The target was a reactive intermediate/imine deaminase from Actinomycetes.

Target sequence: MISLETFGRTIAPPVNPYSHAARRGRILAVAGQVGIDPRTEEMVPGGADAQAERALLNMQAVLTEADASFEDVIMMRIYLADLADFAAVNKVYTQFFREPFPARTTVGVQLPGDLLVELDALAVLGV

Starting minibinder: SLRLPKRLTRSAYEALVQAVKDSGNPNVKVEELRAKGRPFALIYLVDDDGRIVEPPQRVRPDD

Predicted structure:
Amino acid sequence: MISLETFGRTIAPPVNPYSHAARRGRILAVAGQVGIDPRTEEMVPGGADAQAERALLNMQAVLTEADASFEDVIMMRIYLADLADFAAVNKVYTQFFREPFPARTTVGVQLPGDLLVELDALAVLGV
Amino acid sequence: SLRLPKRLTRSAYEALVQAVKDSGNPNVKVEELRAKGRPFALIYLVDDDGRIVEPPQRVRPDD
């Protein structure tokens, strides 16, 4: 049986019962990342694009901890508090990804507090 | 376009990170982080509005 390995010590630890990322074998799941600066533990100012940029920097840190990169990601999910922010968030997203792009789904949902965007990822390593 | 080695000696890594911090260039940023007790850095370019303009580069000491 392959043990579950967890990651996320590079960013602020979760306050709820989950890990920022978990891996079994070659499959790595990255839990939703948000626009909180891990150094200050405060939400970044500047709206959904600023939050998306911070969230993707946080995701990159977690992927790096797991010896992975955005090139290993096969599925991205984007959660928006307001779908009017789609274009702004999408512009930021294109600064972190190049072809070939992973699969992606974007939905509008209620997010806690002042969160405008959350992103999660599924990656397959070592191929 | 920024192109950095993925791994450096510890001393070259420390020198690179410090050089970015000391450069005074507002269009280059560095975030130093730790994984499994070892440092690494994300180094990236921003435009004049402070937005990232290309994928951040990841650099690690090779020890």
């Amino acid at each position: 049986m392959i043990s579950l390995e967890t990651f996320g010590r590079t960013i602020a630890p979760p306050v709820n019962p989950y890990s920022h990322a978990a891996r079994r074998g070659r499959i790595l799941a990255v839990a939703g990342q948000v626009g909180i600066d891990p150094r200050t533990e405060e939400m970044v100012p500047g709206g959904a694009d600023a939050q998306a940029e911070r969230a993707l920097l946080n995701m990159q840190a977690v992927l790096t901890e797991a010896d992975a990169s955005f090139e290993d990601v096969i599925m991205m999910r984007i959660y928006l508090a307001d779908l009017a922010d789609f274009a702004a968030v999408n512009k930021v997203y294109t600064q972190f990804f190049r072809e070939p792009f992973p699969a992606r789904t974007t939905v509008g949902v209620q997010l806690p507090g002042d969160l405008l965007v959350e992103l999660d990822a599924l990656a397959v390593l070592g191929v | 376009s920024l192109r950095l080695p993925k791994r450096l000696t510890r001393s070259a890594y420390e020198a690179l990170v410090q050089a970015v911090k000391d450069s005074g260039n507002p269009n280059v940023k560095v975030e130093e982080l730790r994984a499994k007790g070892r440092p690494f850095a994300l180094i990236y370019l921003v435009d004049d509005d402070g937005r990232i303009v290309e994928p951040p580069q990841r650099v690690r000491p090779d020890d």

All structures and binding outcomes here are predictions from computed models of the interface, not measurements.

## Variant 1: L33->F

The binder swap L33->F increased predicted affinity. On the binder's first strand, leucine had rested against target A61. The larger phenylalanine kept that contact and also reached target T10, probably covering more surface. Binder E32 gained a backbone hydrogen bond to target R39, while binder E31 and R58 lost interactions. This became the baseline.

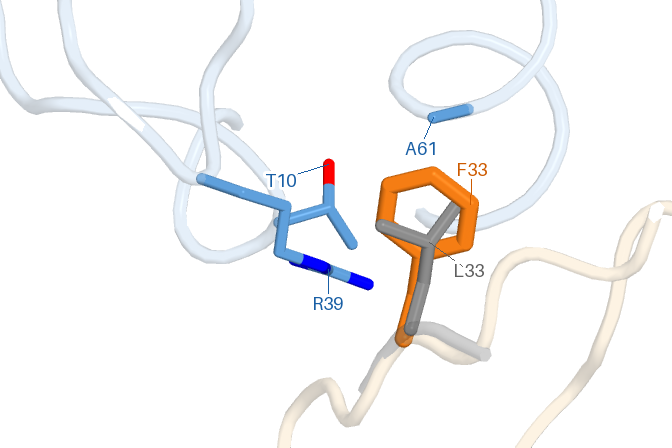
L33->F near target T10, R39 and A61, with the old side chain in gray, the new one in orange and target residues in blue. Here and below, any dashes link polar atoms that lie close in one sampled model; some don't hold up in repeat predictions, and the text doesn't count them.

## Variant 2: I52->T

I52->T was predicted to be deleterious. This loop isoleucine had nestled against target E53, L57 and F96, with its backbone hydrogen-bonded to E53. The smaller, more polar threonine may have supplied too little nonpolar contact in this design, but there was no reliable bound model to check. The baseline kept I52.

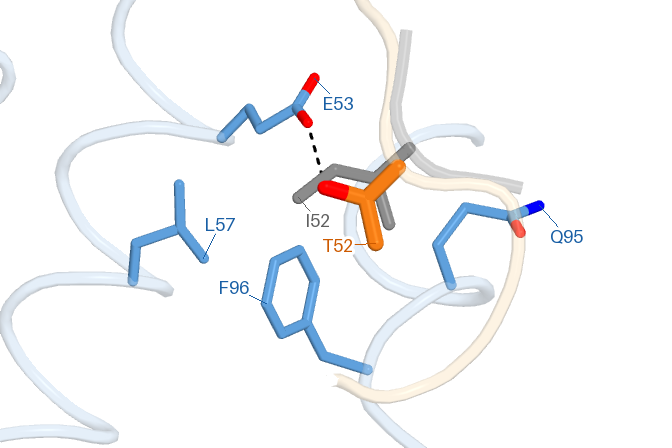
I52->T beside target E53, L57, Q95 and F96.

## Variant 3: K36->R + R51->F + R58->S

Predicted affinity rose with K36->R + R51->F + R58->S. Binder R36 kept the lysine's salt bridge to target E5 and added a hydrogen bond to the T6 backbone, though it lay against the like-charged R9. In another binder loop, F51 traded a salt bridge with target D49 and contact with A50 for packing on D49.

On the third strand, S58 gave up arginine's hydrogen bond to the target A68 backbone and bonded to the nearby helix residues Q60 and T64. Binder R7 also gained a salt bridge with target D67. No single swap could be credited, and all three entered the baseline.

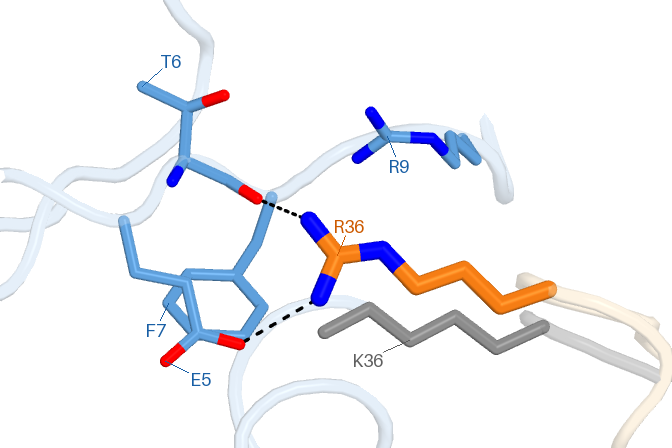
K36->R with target E5, T6, F7 and R9.

## Variant 4: R7->L + L42->N

R7->L + L42->N sharply decreased predicted affinity. Leucine could not replace the binder's salt bridge to target D67, and asparagine put a polar amide where L42, on the second strand, had lain against target L57, Q60 and A61. Either change could have hurt, and the model gave no dependable placement. The baseline stood.

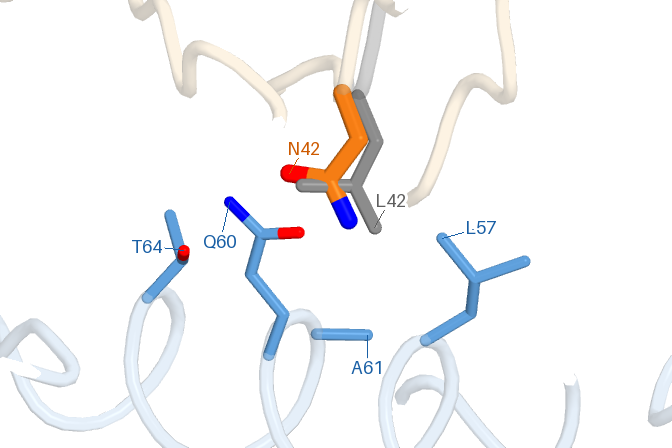
L42->N facing target L57, Q60, A61 and T64.

## Variant 5: F33->I + R34->H + F51->M

The combination F33->I + R34->H + F51->M was predicted to be deleterious. Binder I33 still met target A61 but no longer reached T10, echoing the original leucine, and binder F40 lost T10 too. Position 34 only grazed the target before and after, while M51 touched target D49 and E53. Poorer coverage of T10 was a plausible cause, though not an isolated one. None of these swaps was kept.

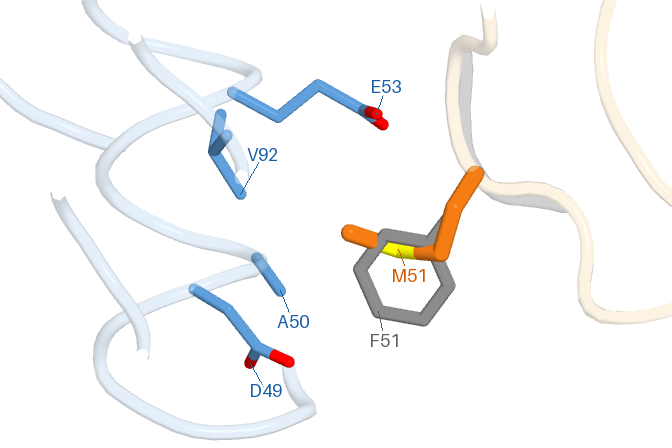
F51->M among target D49, A50, E53 and V92.

## Variant 6: R34->T + E54->Q

R34->T + E54->Q was predicted to be beneficial. Binder R34 had only brushed target R9, and T34 made no lasting contact. Binder E54 had skimmed target Q95 and R98, and Q54 skimmed only Q95. A salt bridge appeared between binder K6 and target E71, but the contacts at the swapped positions did not explain the gain. Both swaps joined the baseline.

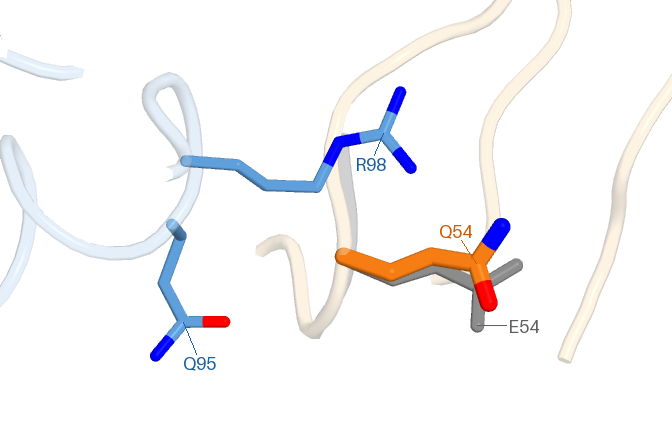
E54->Q near target Q95 and R98.

## Variant 7: R36->M + F51->I

Predicted affinity fell steeply with R36->M + F51->I. The uncharged M36 lost the salt bridge to target E5 and hardly touched R9, while I51 left target D49 and only grazed Q95. Binder I52 also lost its backbone bond to target E53, and binder P56 its packing on Q60, suggesting that this whole loop had loosened. The baseline was unchanged.

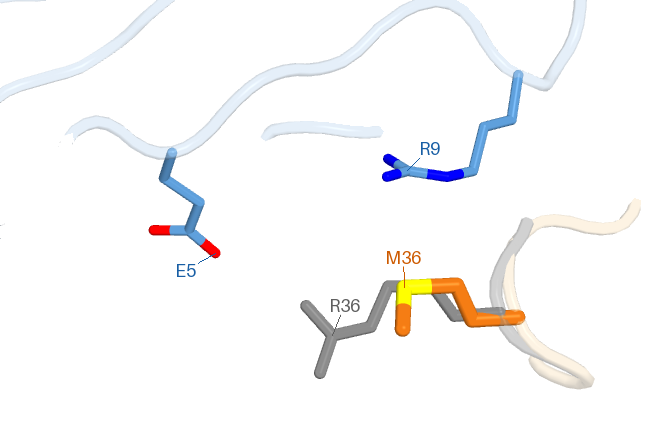
R36->M with target E5 and R9.

## Variant 8: L42->I + I52->T

With L42->I + I52->T, predicted affinity increased. Binder I42 stayed on target Q60 and A61 but let go of L57. Binder T52 also left L57, yet kept the backbone bond to target E53 and the packing on F96, and its hydroxyl added a hydrogen bond to E53. Next door, binder F51 spread onto target A50, E53 and V92, while binder R36 lost its bridge to E5.

The same I52->T swap had lowered predicted affinity in variant 2, so its effect seemed to depend on context, perhaps on I42 or the F51 acquired since. The pair became part of the baseline.

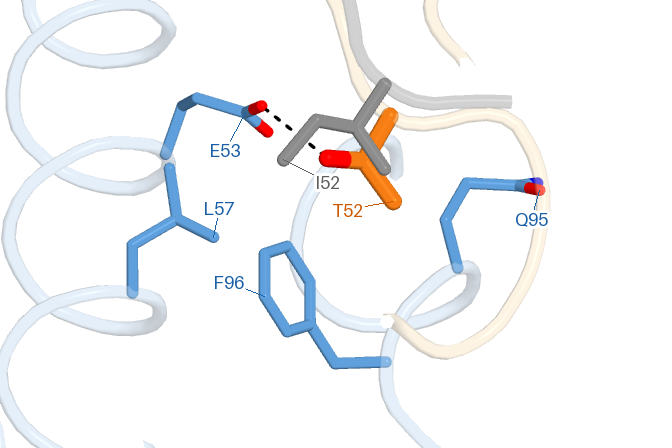
I52->T alongside target E53, L57, Q95 and F96.

## Variant 9: S58->T

S58->T lowered predicted affinity. Threonine still bonded to target Q60 and lay against T64, but lost serine's hydrogen bond to T64. Its extra methyl group may have made the hydroxyl harder to position. Binder R7 lost its bridge to target D67 and binder F40 its contact with E65, although R36 regained target E5. Serine stayed.

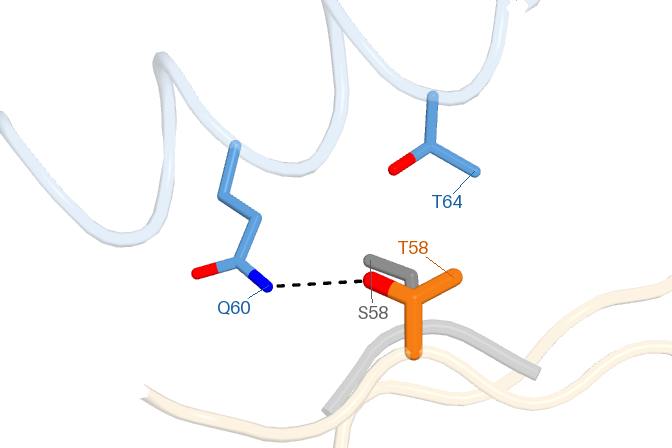
S58->T beside target Q60 and T64.

## Variant 10: R60->H

R60->H was predicted to be neutral. In this binder loop, arginine had hydrogen-bonded to the backbone of target T64, whereas histidine packed against that residue. The two contacts were apparently of similar worth, and the baseline retained R60.

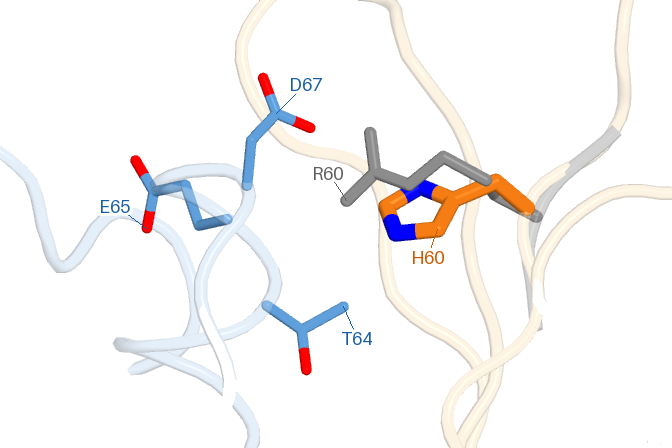
R60->H near target T64, E65 and D67.

## Variant 11: F33->R + Y44->A

F33->R + Y44->A was predicted to be strongly deleterious. It removed two binder rings, F33 from target T10 and A61 and Y44 from target L57. A charged arginine and a tiny alanine were probably poor covers for that largely nonpolar surface, though no trustworthy bound structure emerged to apportion the loss. Both rings remained in the baseline.

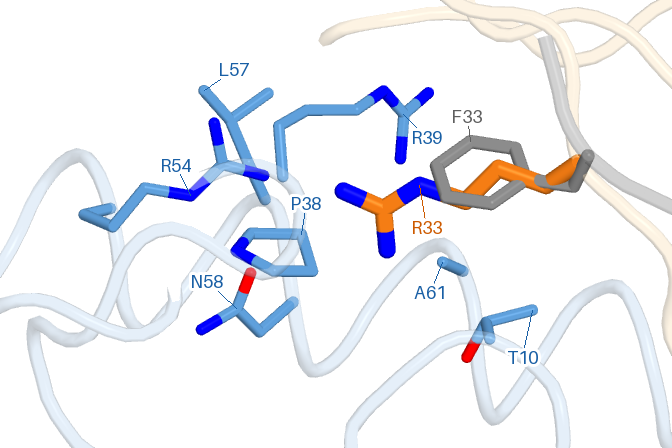
F33->R, with the variant overlaid on the earlier design's pose, near target T10, R39, R54, L57 and A61.

## Variant 12: I42->T + F51->W

A large decrease in predicted affinity followed I42->T + F51->W. Binder W51 met the same target residues as phenylalanine: D49, A50, E53 and V92. Binder T42, however, lost target A61 and scarcely reached Q60. That pointed toward lost nonpolar packing at position 42, though a cost from tryptophan's bulk could not be excluded. Binder R36 regained target E5, but the variant was dropped.

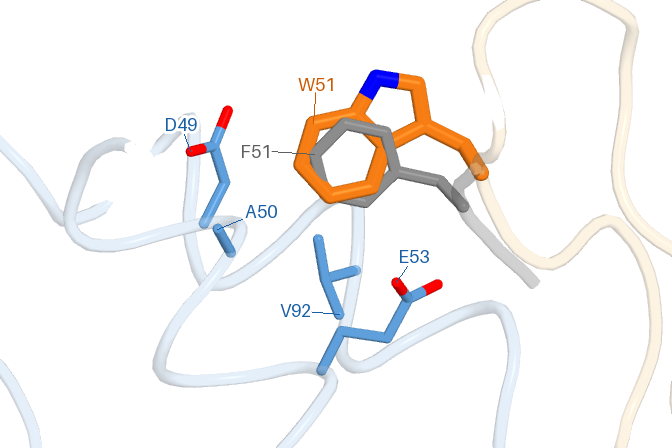
F51->W against target D49, A50, E53 and V92.

## Variant 13: R36->Q + F51->Q

R36->Q + F51->Q greatly reduced predicted affinity. In the baseline, binder R36 bonded to the target T6 backbone and formed a salt bridge with E65; glutamine merely brushed E65. Binder Q51 replaced the ring's broad packing with glancing contact at target E53, K91 and V92. Neutral amides seemed to replace neither the charge nor the flat surface, and the baseline held.

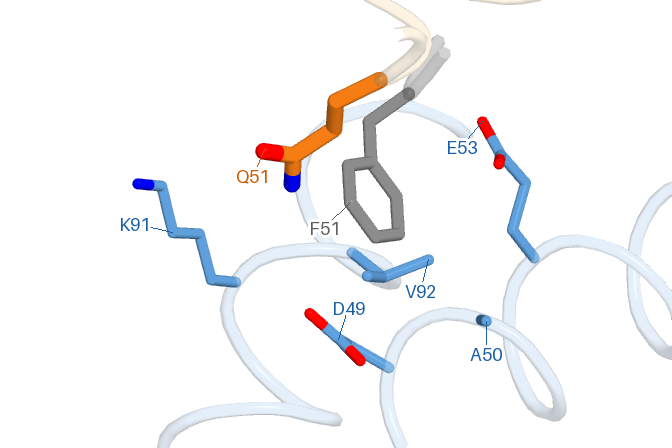
F51->Q with target D49, A50, E53, K91 and V92.

## Variant 14: F51->R + S58->R

The pair F51->R + S58->R was predicted to be highly deleterious. Restoring these starting residues removed the binder's ring from the target patch around A50 and V92, and its small hydroxyl from Q60 and T64. The resulting placement was too uncertain to interpret, but the interface may have come to rely on those features. Neither reversal was adopted.

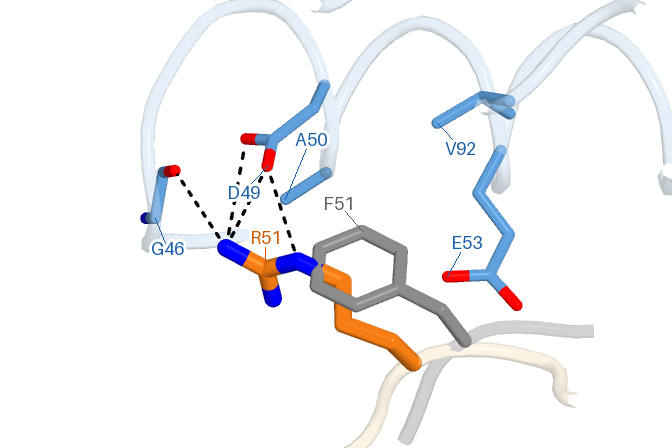
F51->R near target G46, D49, A50, E53 and V92.

## Variant 15: F51->Y + P56->M

Predicted affinity dropped substantially for F51->Y + P56->M. Binder P56 had sat against target L57, Q60 and F96, with a backbone hydrogen bond to Q60. Methionine would remove proline's restraint on the loop, while tyrosine would add a hydroxyl to the packed ring at 51. Without a credible bound model, both explanations stayed tentative. The baseline kept F51 and P56.

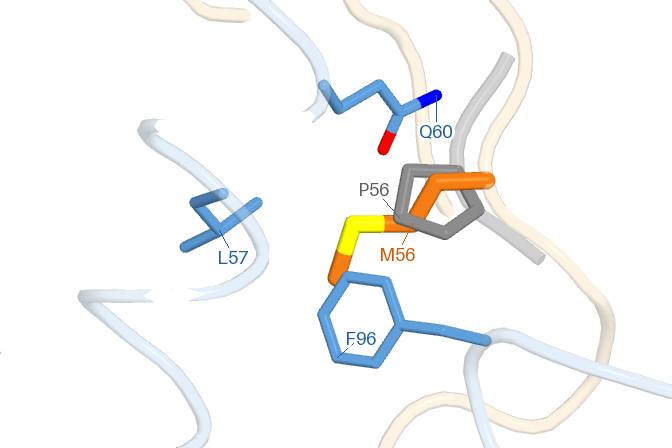
P56->M beside target L57, Q60 and F96.

## Variant 16: T52->E + P55->D

T52->E + P55->D decreased predicted affinity by a wide margin. Binder E52 formed a salt bridge with target K91, and binder D55 with R98. Both positions, however, lost their packing on target F96. Position 52 kept only its backbone bond to E53, and binder F51 lost target V92. Exposed charge pairs probably could not repay the lost nonpolar contact. The swaps were set aside.

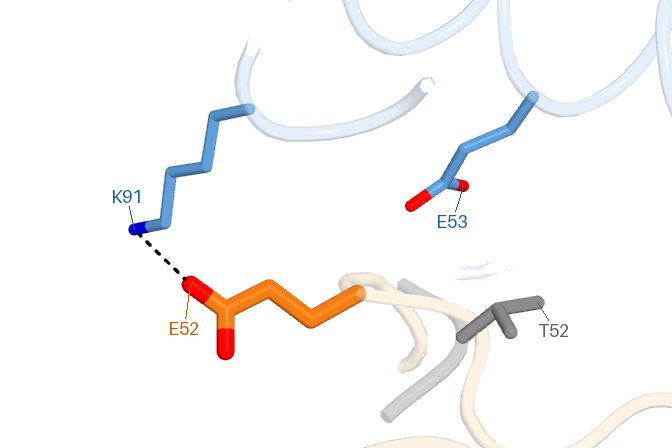
T52->E with target E53 and K91, with the old binder overlaid on the new pose.

## Variant 17: R36->V + F40->K

R36->V + F40->K was predicted to be severely deleterious. Binder V36 made no steady target contact. On the second strand, F40 had covered target T10, A61, T64 and E65. Lysine bonded to the T64 and E65 backbones and bridged to D67, but left T10 and A61. Binder R7 lost its own bridge to D67, so the lysine may simply have taken its place. The baseline stayed as it was.

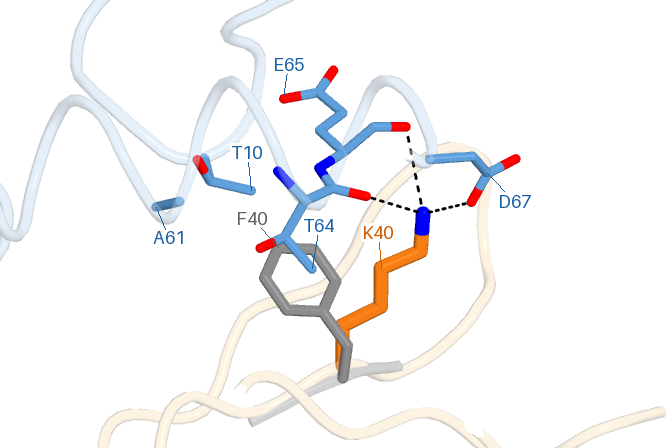
F40->K among target T10, A61, T64, E65 and D67.

## What this target wants

The best design was variant 8, which carried L33->F + R34->T + K36->R + L42->I + R51->F + I52->T + E54->Q + R58->S. Its predicted affinity was far above that of the start, and its interface was modelled with confidence.

Final sequence: SLRLPKRLTRSAYEALVQAVKDSGNPNVKVEEFTARGRPFAIIYLVDDDGFTVQPPQSVRPDD

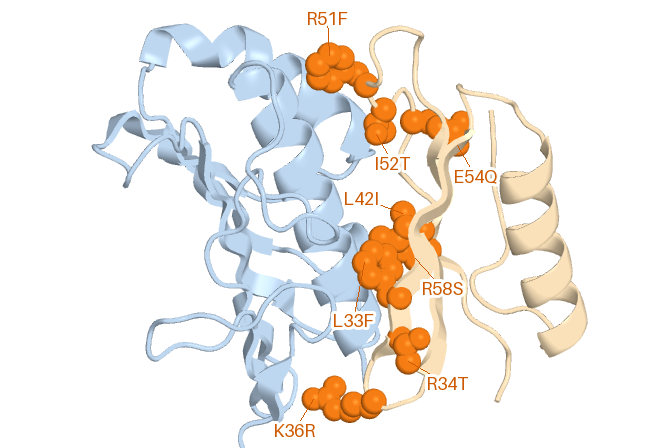
The final complex, with the target in pale blue, the binder in pale orange and side chains that differ from the start as orange spheres.

The predictions favored nonpolar coverage of the target helix bearing L57 and A61, along with nearby T10. That meant phenylalanine at binder positions 33 and 40, leucine or isoleucine at 42 and tyrosine at 44. In the following binder loop, they favored F51 over target D49, A50, E53 and V92, and prolines at 55 and 56 against F96. Many of these preferences came from combined swaps, so individual contributions remained uncertain.

Among polar contacts, the models preferred serine at binder position 58, bonded to target Q60 and T64, and threonine at 52 bonded to E53, though only in the later context. Arginines at binder positions 7 and 36 suited the target's acidic D67 and E65 or E5, while position 60 accepted arginine or histidine.

The predictions argued against putting polar or charged side chains in place of the nonpolar ones covering target A61 and F96, even when new salt bridges formed. They also disfavored threonine at binder position 58, and every combination that replaced F51 or R36.